# Side-chain replacements in a nanobody against an Rrf2 family regulator

The target is a bacterial transcriptional regulator of the Rrf2 family. The modelled site combines an N-terminal helix and its following loop with helical surfaces from later in the chain.

Target sequence: MKYPTRLSDAVHIMAFIALNPVERLSSDKIAESIHTNPAYVRQLMSALRKAGLLLSTKGHPRPELARAPRDITLLAAYQALEGSKPLLHQDTHTNPACGVGVNIQLALRDCYDLVQAQAEEAMRRITLQEILDRYAAKLAASQGSLCVQDKHQEQTPDKAPASSPASSPDGSA

Starting nanobody (VHH) binder: EVQLVESGGGLVQTGDSLRLSCAASGSTFTFLYMAWFRQAPGKQRELVARVINDYDIGYADFAKVRFTISRDTAKQTVYLQMSSLRPEDTAVYYCAVFENWDAYWGQGTQVTVSS

Here is the predicted structure of the unmutated complex.
């Protein structure tokens, strides 16, 4: 079983744009950050532009957010990529001659609609800013979270050792 | 190489104000995400305030009323104005900047608030 990654990739793209100056952004740099190809990044960015989450950049490969991170919801990103597609898919292959089978599918659809509504409400409350703040908090926790066995080694402002948790490979958490 | 120099900490009384500053250097770009964190003894580092660009400002709940973050983009300096200080504000205060998914931290400045 695999999860769709389009929403996560879109959030990653927008977060990267929020953390880096326009002069440093390109589809290649963003694709490197999420370990994918630039053509896919451009497809996602096109969807985000059409949804009004990224500005149209005149002749430049340097994207900009169209709204402040606090005004970009997870729901808006989800809708930009999936449109009206639900998170839960119902098996619609049923025996139409069976009233019990039809009524069970109708009841299940009602339940799936309830789950979808709650998921959308939760996504509406989550913003890109909250995701960025949670990211920053996780980096901070990595810096000072371990009292057991952890010793904060001597470090200089130059940060010559690999003591920066922000440079953690895949775990930027 | 990114370097951060914090200043402005010290020992103060309950109700006093302090202004912390942090100058960032070592990048050819303006840092977009600048923040203040604090760490009390035995606790994890926690966000106090952050600014993205010049306009996206946020605060932890304990800081919303009493603290103000600001930045001078030309100097690449971020400030934290702390008012109405309380003993529970006693901590080492760290500034942080974020670039390319990396966080860069200062050495911290001690703020001690006596009753």
């Amino acid at each position: 079983m695999k999860y769709p990654t389009r929403l996560s990739d879109a959030v990653h793209i927008m977060a990267f744009i929020a953390l880096n100056p326009v002069e440093r952004l390109s589809s290649d740099k963003i694709a490197e950050s999420i370990h994918t190809n630039p053509a896919y990044v451009r497809q996602l960015m096109s969807a985000l532009r059409k949804a009004g989450l990224l500005l149209s950049t005149k002749g430049h490969p340097r994207p900009e957010l169209a709204r402040a991170p606090r005004d970009i919801t997870l729901l808006a990103a989800y809708q930009a990529l999936e449109g009206s597609k639900p998170l839960l898919h119902q098996d619609t292959h049923t025996n139409p001659a069976c009233g019990v089978g039809v009524n069970i599918q109708l009841a299940l659809r009602d339940c799936y609609d309830l789950v979808q509504a709650q998921a959308e409400e939760a996504m509406r409350r989550i913003t890109l800013q909250e995701i960025l703040d949670r990211y920053a908090a996780k980096l901070a926790a990595s810096q000072g979270s371990l009292c057991v066995q952890d010793k904060h080694q001597e470090q200089t402002p130059d940060k010559a050792p690999a003591s920066s948790p922000a440079s953690s490979p895949d775990g930027s958490a | 190489e990114v370097q951060l120099v914090e200043s402005g900490g010290g020992l103060v009384q309950t109700g006093d104000s302090l202004r912390l500053s942090c100058a960032a250097s070592g990048s050819t770009f303006t840092f977009l995400y600048m923040a203040w964190f604090r760490q009390a003894p035995g606790k994890q580092r926690e966000l106090v305030a952050r600014v993205i660009n010049d306009y996206d400002i946020g605060y932890a709940d304990f800081a919303k009323v009493r603290f103000t973050i600001s930045r001078d983009t030309a100097k690449q300096t971020v400030y934290l104005q702390m008012s109405s200080l309380r003993p529970e504000d006693t901590a080492v205060y760290y500034c942080a900047v974020f670039e390319n998914w990396d966080a860069y931290w200062g050495q911290g400045t001690q703020v001690t608030v006596s009753s």

All structures and effects on binding described here come from computation, not experiment. Numbering is sequential along each chain. Each step modifies the incumbent, the best design so far, and is compared with it.

## 1. L32P

With L32P in CDR1, the nanobody is predicted to bind more tightly. Proline lies against target Leu19, Asn20 and Pro21, just as leucine does, while binder Trp101 loses a hydrogen bond to target Ser33. These contacts do not explain the gain. The replacement is kept.

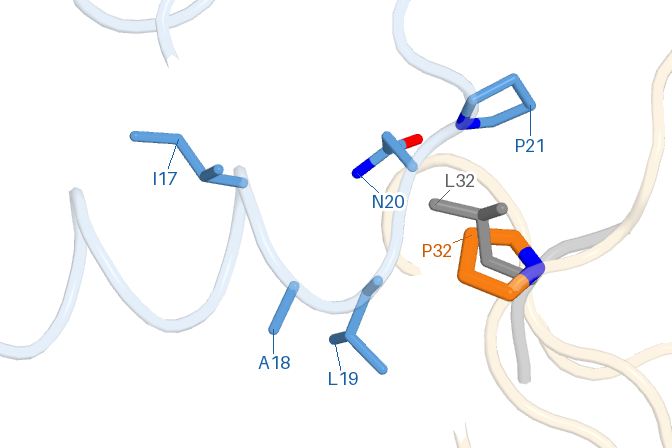
L32P beside target Leu19, Asn20 and Pro21, with the old side chain gray, the new one orange and target residues blue. Only one of the repeated predictions is pictured each time, with dashes for its possible hydrogen bonds; a bond that most other predictions lack is treated as absent in the text.

## 2. E99L

E99L in CDR3 tightens predicted binding. Glutamate forms a salt bridge with target Arg24; leucine gives this up, but still touches Arg24 and adds target Pro21. Binder Asn100 also gains a hydrogen bond to that arginine. Covering the nonpolar proline ring may be worth more here than the charge pair. This variant becomes the incumbent.

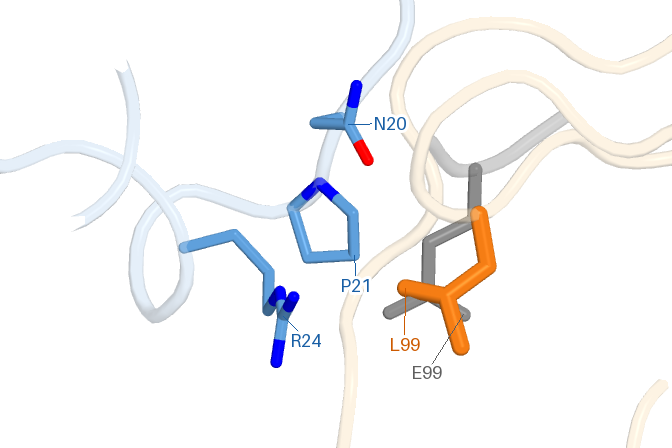
E99L near target Asn20, Pro21 and Arg24, with the old binder superimposed on the new pose.

## 3. R50Y, F98L and W101R

Combining R50Y in CDR2 with F98L and W101R in CDR3 greatly weakens predicted binding. In the incumbent, Arg50 forms a salt bridge with target Asp133, while Phe98 and Trp101 cover a largely nonpolar patch around target Leu19 and Tyr135. The variant cannot be placed reliably. Losing the bridge and bringing charge into the patch are both plausible costs, and the incumbent stays.

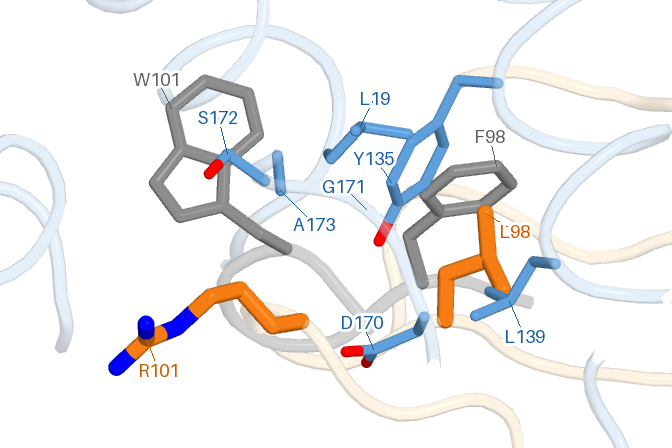
W101R and F98L, shown with target residues including Leu19, Tyr135 and Leu139.

## 4. W101L

The CDR3 replacement W101L leaves predicted binding about the same. In a shifted pose, leucine retains tryptophan's contacts with target His12, Phe16, Leu19 and Tyr135, loses Ala15, and adds a backbone hydrogen bond to target Asn20. A smaller hydrophobic side chain appears sufficient for this patch, but the incumbent is retained.

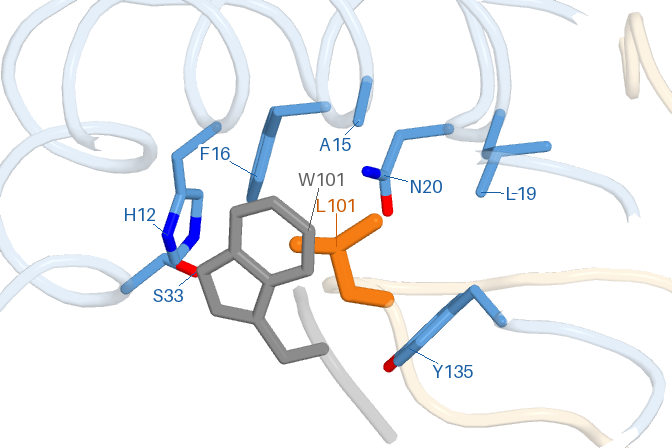
W101L among target His12, Ala15, Phe16, Leu19 and Tyr135.

## 5. P32A, L99V and N100T

A variant with P32A in CDR1 and L99V and N100T in CDR3 is predicted to bind more weakly. The pose moves: Ala32 keeps only target Leu19, and Val99 loses target Arg24 and merely grazes the loop. Thr100 meets target Phe16 and hydrogen-bonds to target Asn20 and Tyr135. Thinner coverage of the loop may outweigh the new contacts. None of the three is kept.

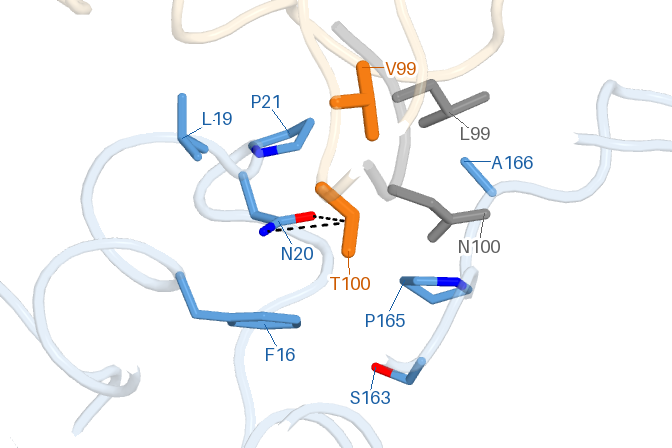
N100T and L99V near target Phe16, Leu19, Asn20 and Pro21, with the old binder superimposed on the new pose.

## 6. F29L, R50Y and L99K

Predicted binding is far weaker with F29L, R50Y and L99K, one in each CDR. The incumbent's Phe29 rests on target Pro21 and Glu23, and leucine offers less surface. Tyrosine cannot form the salt bridge to target Asp133, and lysine could repel target Arg24. With no dependable pose, these explanations remain tentative. The variant is dropped.

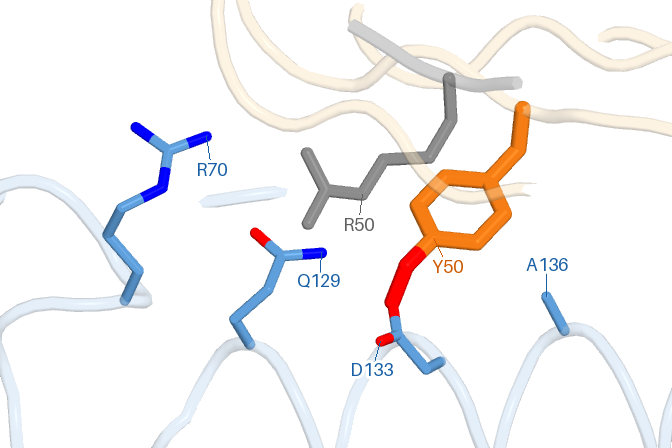
R50Y with target Arg70, Gln129, Asp133 and Ala136.

## 7. L99R

With L99R alone in CDR3, the nanobody is predicted to bind much more weakly. Arginine keeps leucine's contact with target Pro21 but not Arg24, and in the altered pose binder Phe29 leaves target Pro21 and Glu23. Repulsion between the two arginines is a plausible cause. Leu99 stays.

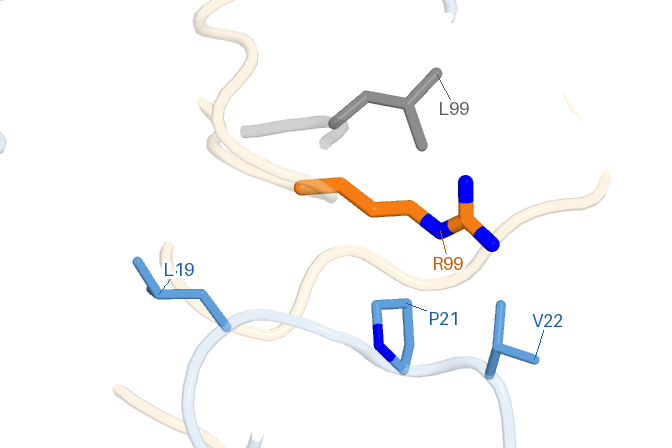
L99R beside target Leu19, Pro21 and Val22, with the old binder superimposed on the new pose.

## 8. T28I

T28I in CDR1 makes no appreciable difference to predicted binding. Threonine only brushes target Glu23, whereas isoleucine sits against target Pro21 and Arg24. However, the pose shifts and binder Phe29 loses target Pro21 and Glu23, so one set of loop contacts may simply displace another. The incumbent is unchanged.

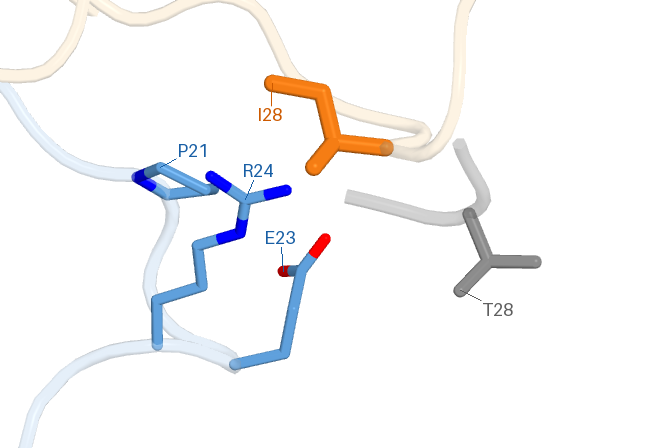
T28I with target Pro21, Glu23 and Arg24.

## 9. F31M, F98Q and Y104F

Together, F31M in CDR1 and F98Q and Y104F in CDR3 sharply weaken predicted binding. In the incumbent, Phe31 touches target Pro21, Phe98 lies across target Leu19, Tyr135, Ala136 and Leu139, and Tyr104 has no consistent partner. Polar glutamine may suit that nonpolar surface poorly, but its effect is not isolated and the variant's pose is uncertain. The set is discarded.

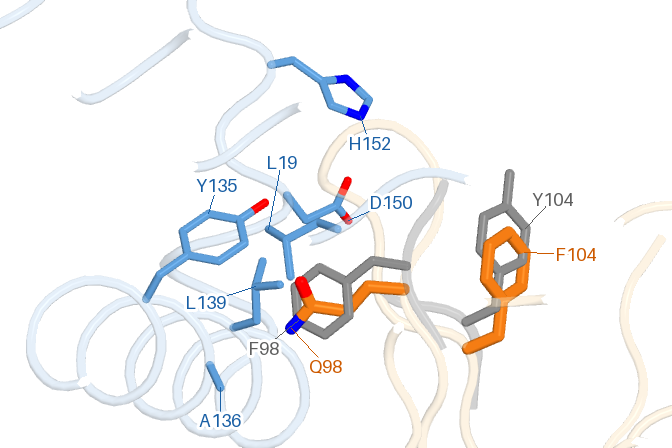
F98Q and Y104F, shown with target residues including Leu19, Tyr135, Ala136 and Leu139.

## 10. F29Y, R50E and Y104R

The design carrying F29Y, R50E and Y104R, one per CDR, is predicted to bind more weakly. Tyr29 keeps phenylalanine's contacts and adds target Arg24, while position 104 still makes no steady contact. Glu50 hydrogen-bonds to target Gln129 but puts a like charge beside target Asp133, which also loses its hydrogen bond from binder Tyr33. The charge reversal may contribute, although it is not tested alone. The incumbent stands.

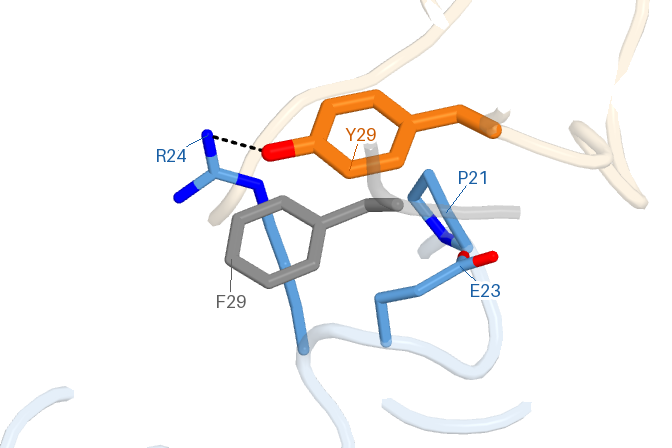
F29Y beside target Pro21, Glu23 and Arg24.

## 11. P32H, I57E and A103I

Predicted binding is essentially unchanged by P32H in CDR1, I57E in CDR2 and A103I in CDR3. His32 trades proline's contacts with target Leu19 and Pro21 for Val22 and hydrogen bonds to the target backbone at Ile17 and Asn20. Ile103 meets target Leu139 more fully than alanine, but position 57 loses its backbone hydrogen bond to target Arg70. Gains and losses may cancel, and nothing is carried forward.

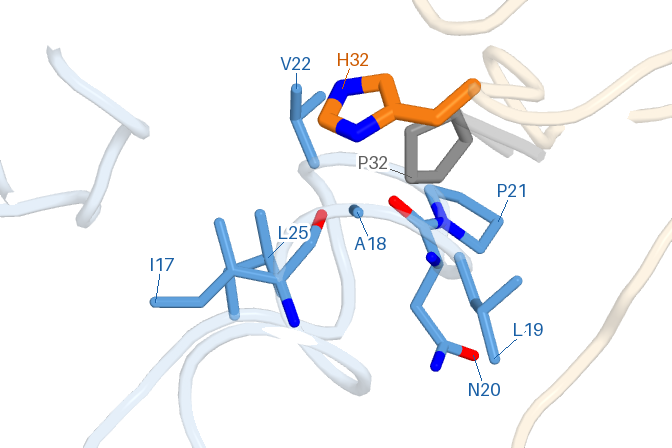
P32H with target Ile17 through Val22 and Leu25.

## 12. Y33R, R50T and Y55N

With Y33R in CDR1 and R50T and Y55N in CDR2, the nanobody is predicted to bind far more weakly. The incumbent's Tyr33 and Arg50 both bond to target Asp133, Tyr33 also touches target Leu19, and Tyr55 rests on target Ala68. No reliable pose emerges, so disruption around Asp133 is only an inference. These replacements are set aside.

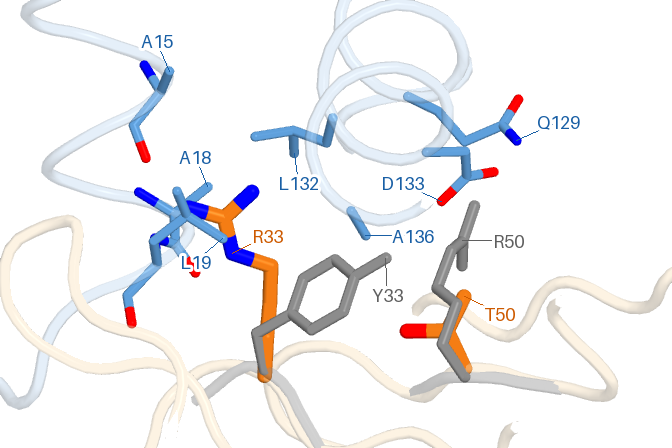
Y33R and R50T near target Leu19, Gln129 and Asp133, with the variant superimposed on the earlier design's pose.

## 13. D102I

D102I in CDR3 weakens predicted binding. Aspartate scarcely reaches target Tyr135, and isoleucine finds no stable partner. The pose changes, with binder Asn100 losing its hydrogen bond to target Arg24 and binder Trp101 leaving target His12. This suggests an indirect effect on how CDR3 sits. Asp102 is retained.

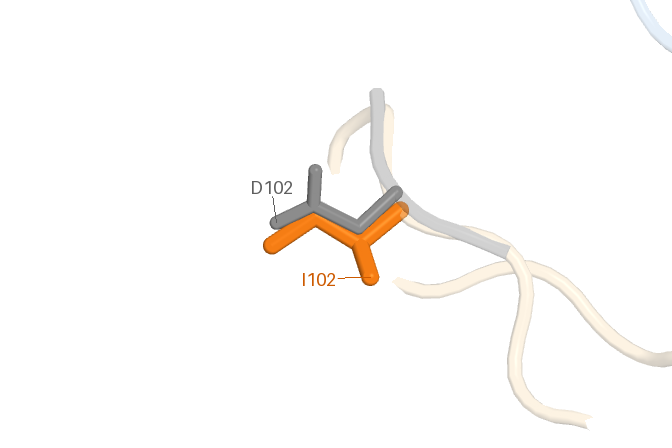
D102I, with no target residue near enough to be drawn.

## 14. T28I, I52M and W101L

Combining T28I, I52M and W101L, one in each CDR, gives a design predicted to bind more tightly. Ile28, like threonine, only skims target Glu23, and Leu101 preserves tryptophan's contacts. Met52 keeps isoleucine's contact with target Pro69 and extends to target Ala18 and Gln129. Since T28I and W101L are each neutral alone, methionine's longer, flexible side chain may supply the gain, but a joint effect cannot be excluded. All three enter the incumbent.

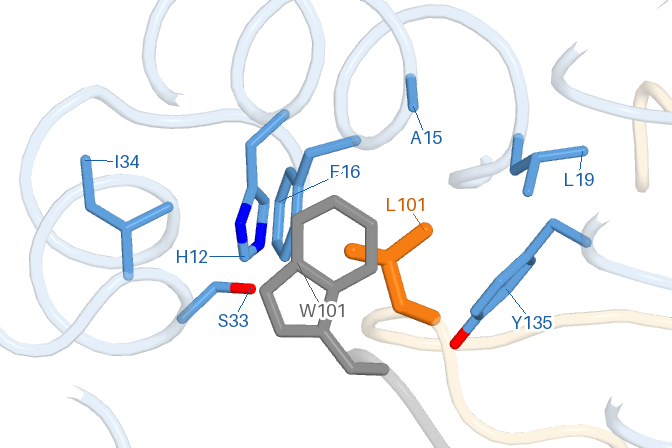
W101L with target residues including His12, Ala15, Phe16, Leu19 and Tyr135.

## 15. F29G

After F29G in CDR1, the nanobody is predicted to bind more weakly. Phenylalanine spans target Pro21, Glu23 and Arg24, whereas glycine makes only glancing contact with target Pro21 and Val22. As the pose shifts, binder Pro32 and Phe98 both lose target Leu19. The ring probably helps seat the binder on the loop, and Phe29 stays.

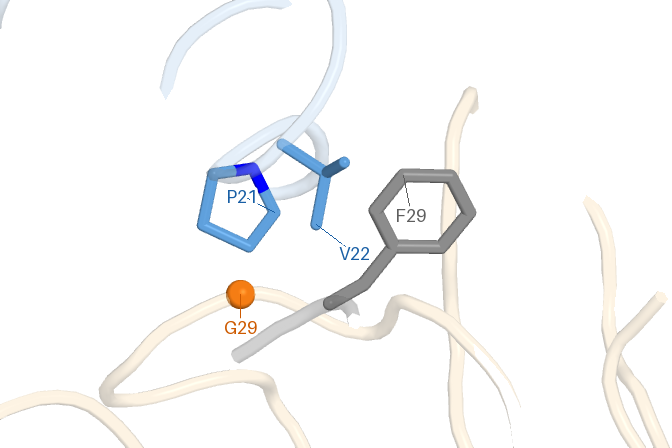
F29G near target Pro21 and Val22, with the old binder superimposed on the new pose.

## Final design and target preferences

The best design comes from step 14. It carries T28I, L32P, I52M, E99L and W101L, has a confidently modelled interface, and is predicted to bind far more tightly than the starting nanobody.

Final sequence: EVQLVESGGGLVQTGDSLRLSCAASGSIFTFPYMAWFRQAPGKQRELVARVMNDYDIGYADFAKVRFTISRDTAKQTVYLQMSSLRPEDTAVYYCAVFLNLDAYWGQGTQVTVSS

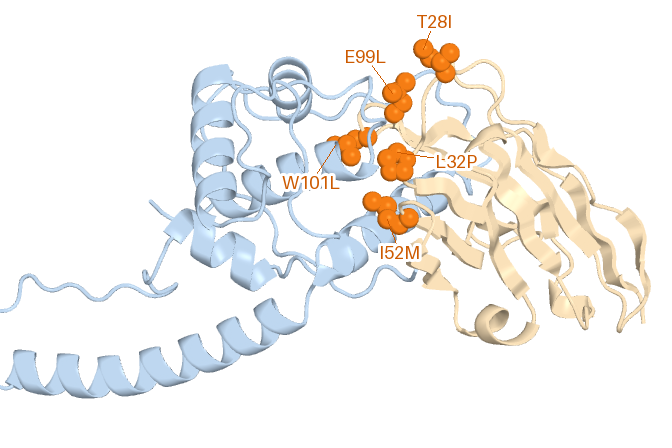
The final complex, with the target pale blue, the binder pale orange and side chains that differ from the start as orange spheres.

The predictions favor nonpolar coverage of two adjoining regions. Along target Leu19 to Arg24, that means an aromatic ring at binder position 29, proline at 32 and leucine at 99. On the helical patch around target Phe16, Tyr135 and Leu139, it means hydrophobic side chains at binder positions 98 and 101, with either leucine or tryptophan serving at 101. Beside these regions, the favored design pairs binder Tyr33 and Arg50 with target Asp133 and binder Asp56 with target Arg70, and places methionine at 52.

The predictions disfavor arginine at binder position 99, glycine at 29 and isoleucine at 102. Every variant that replaces binder Arg50 or Phe98 is also predicted to bind more weakly, though always alongside other changes, so keeping both is the cautious choice.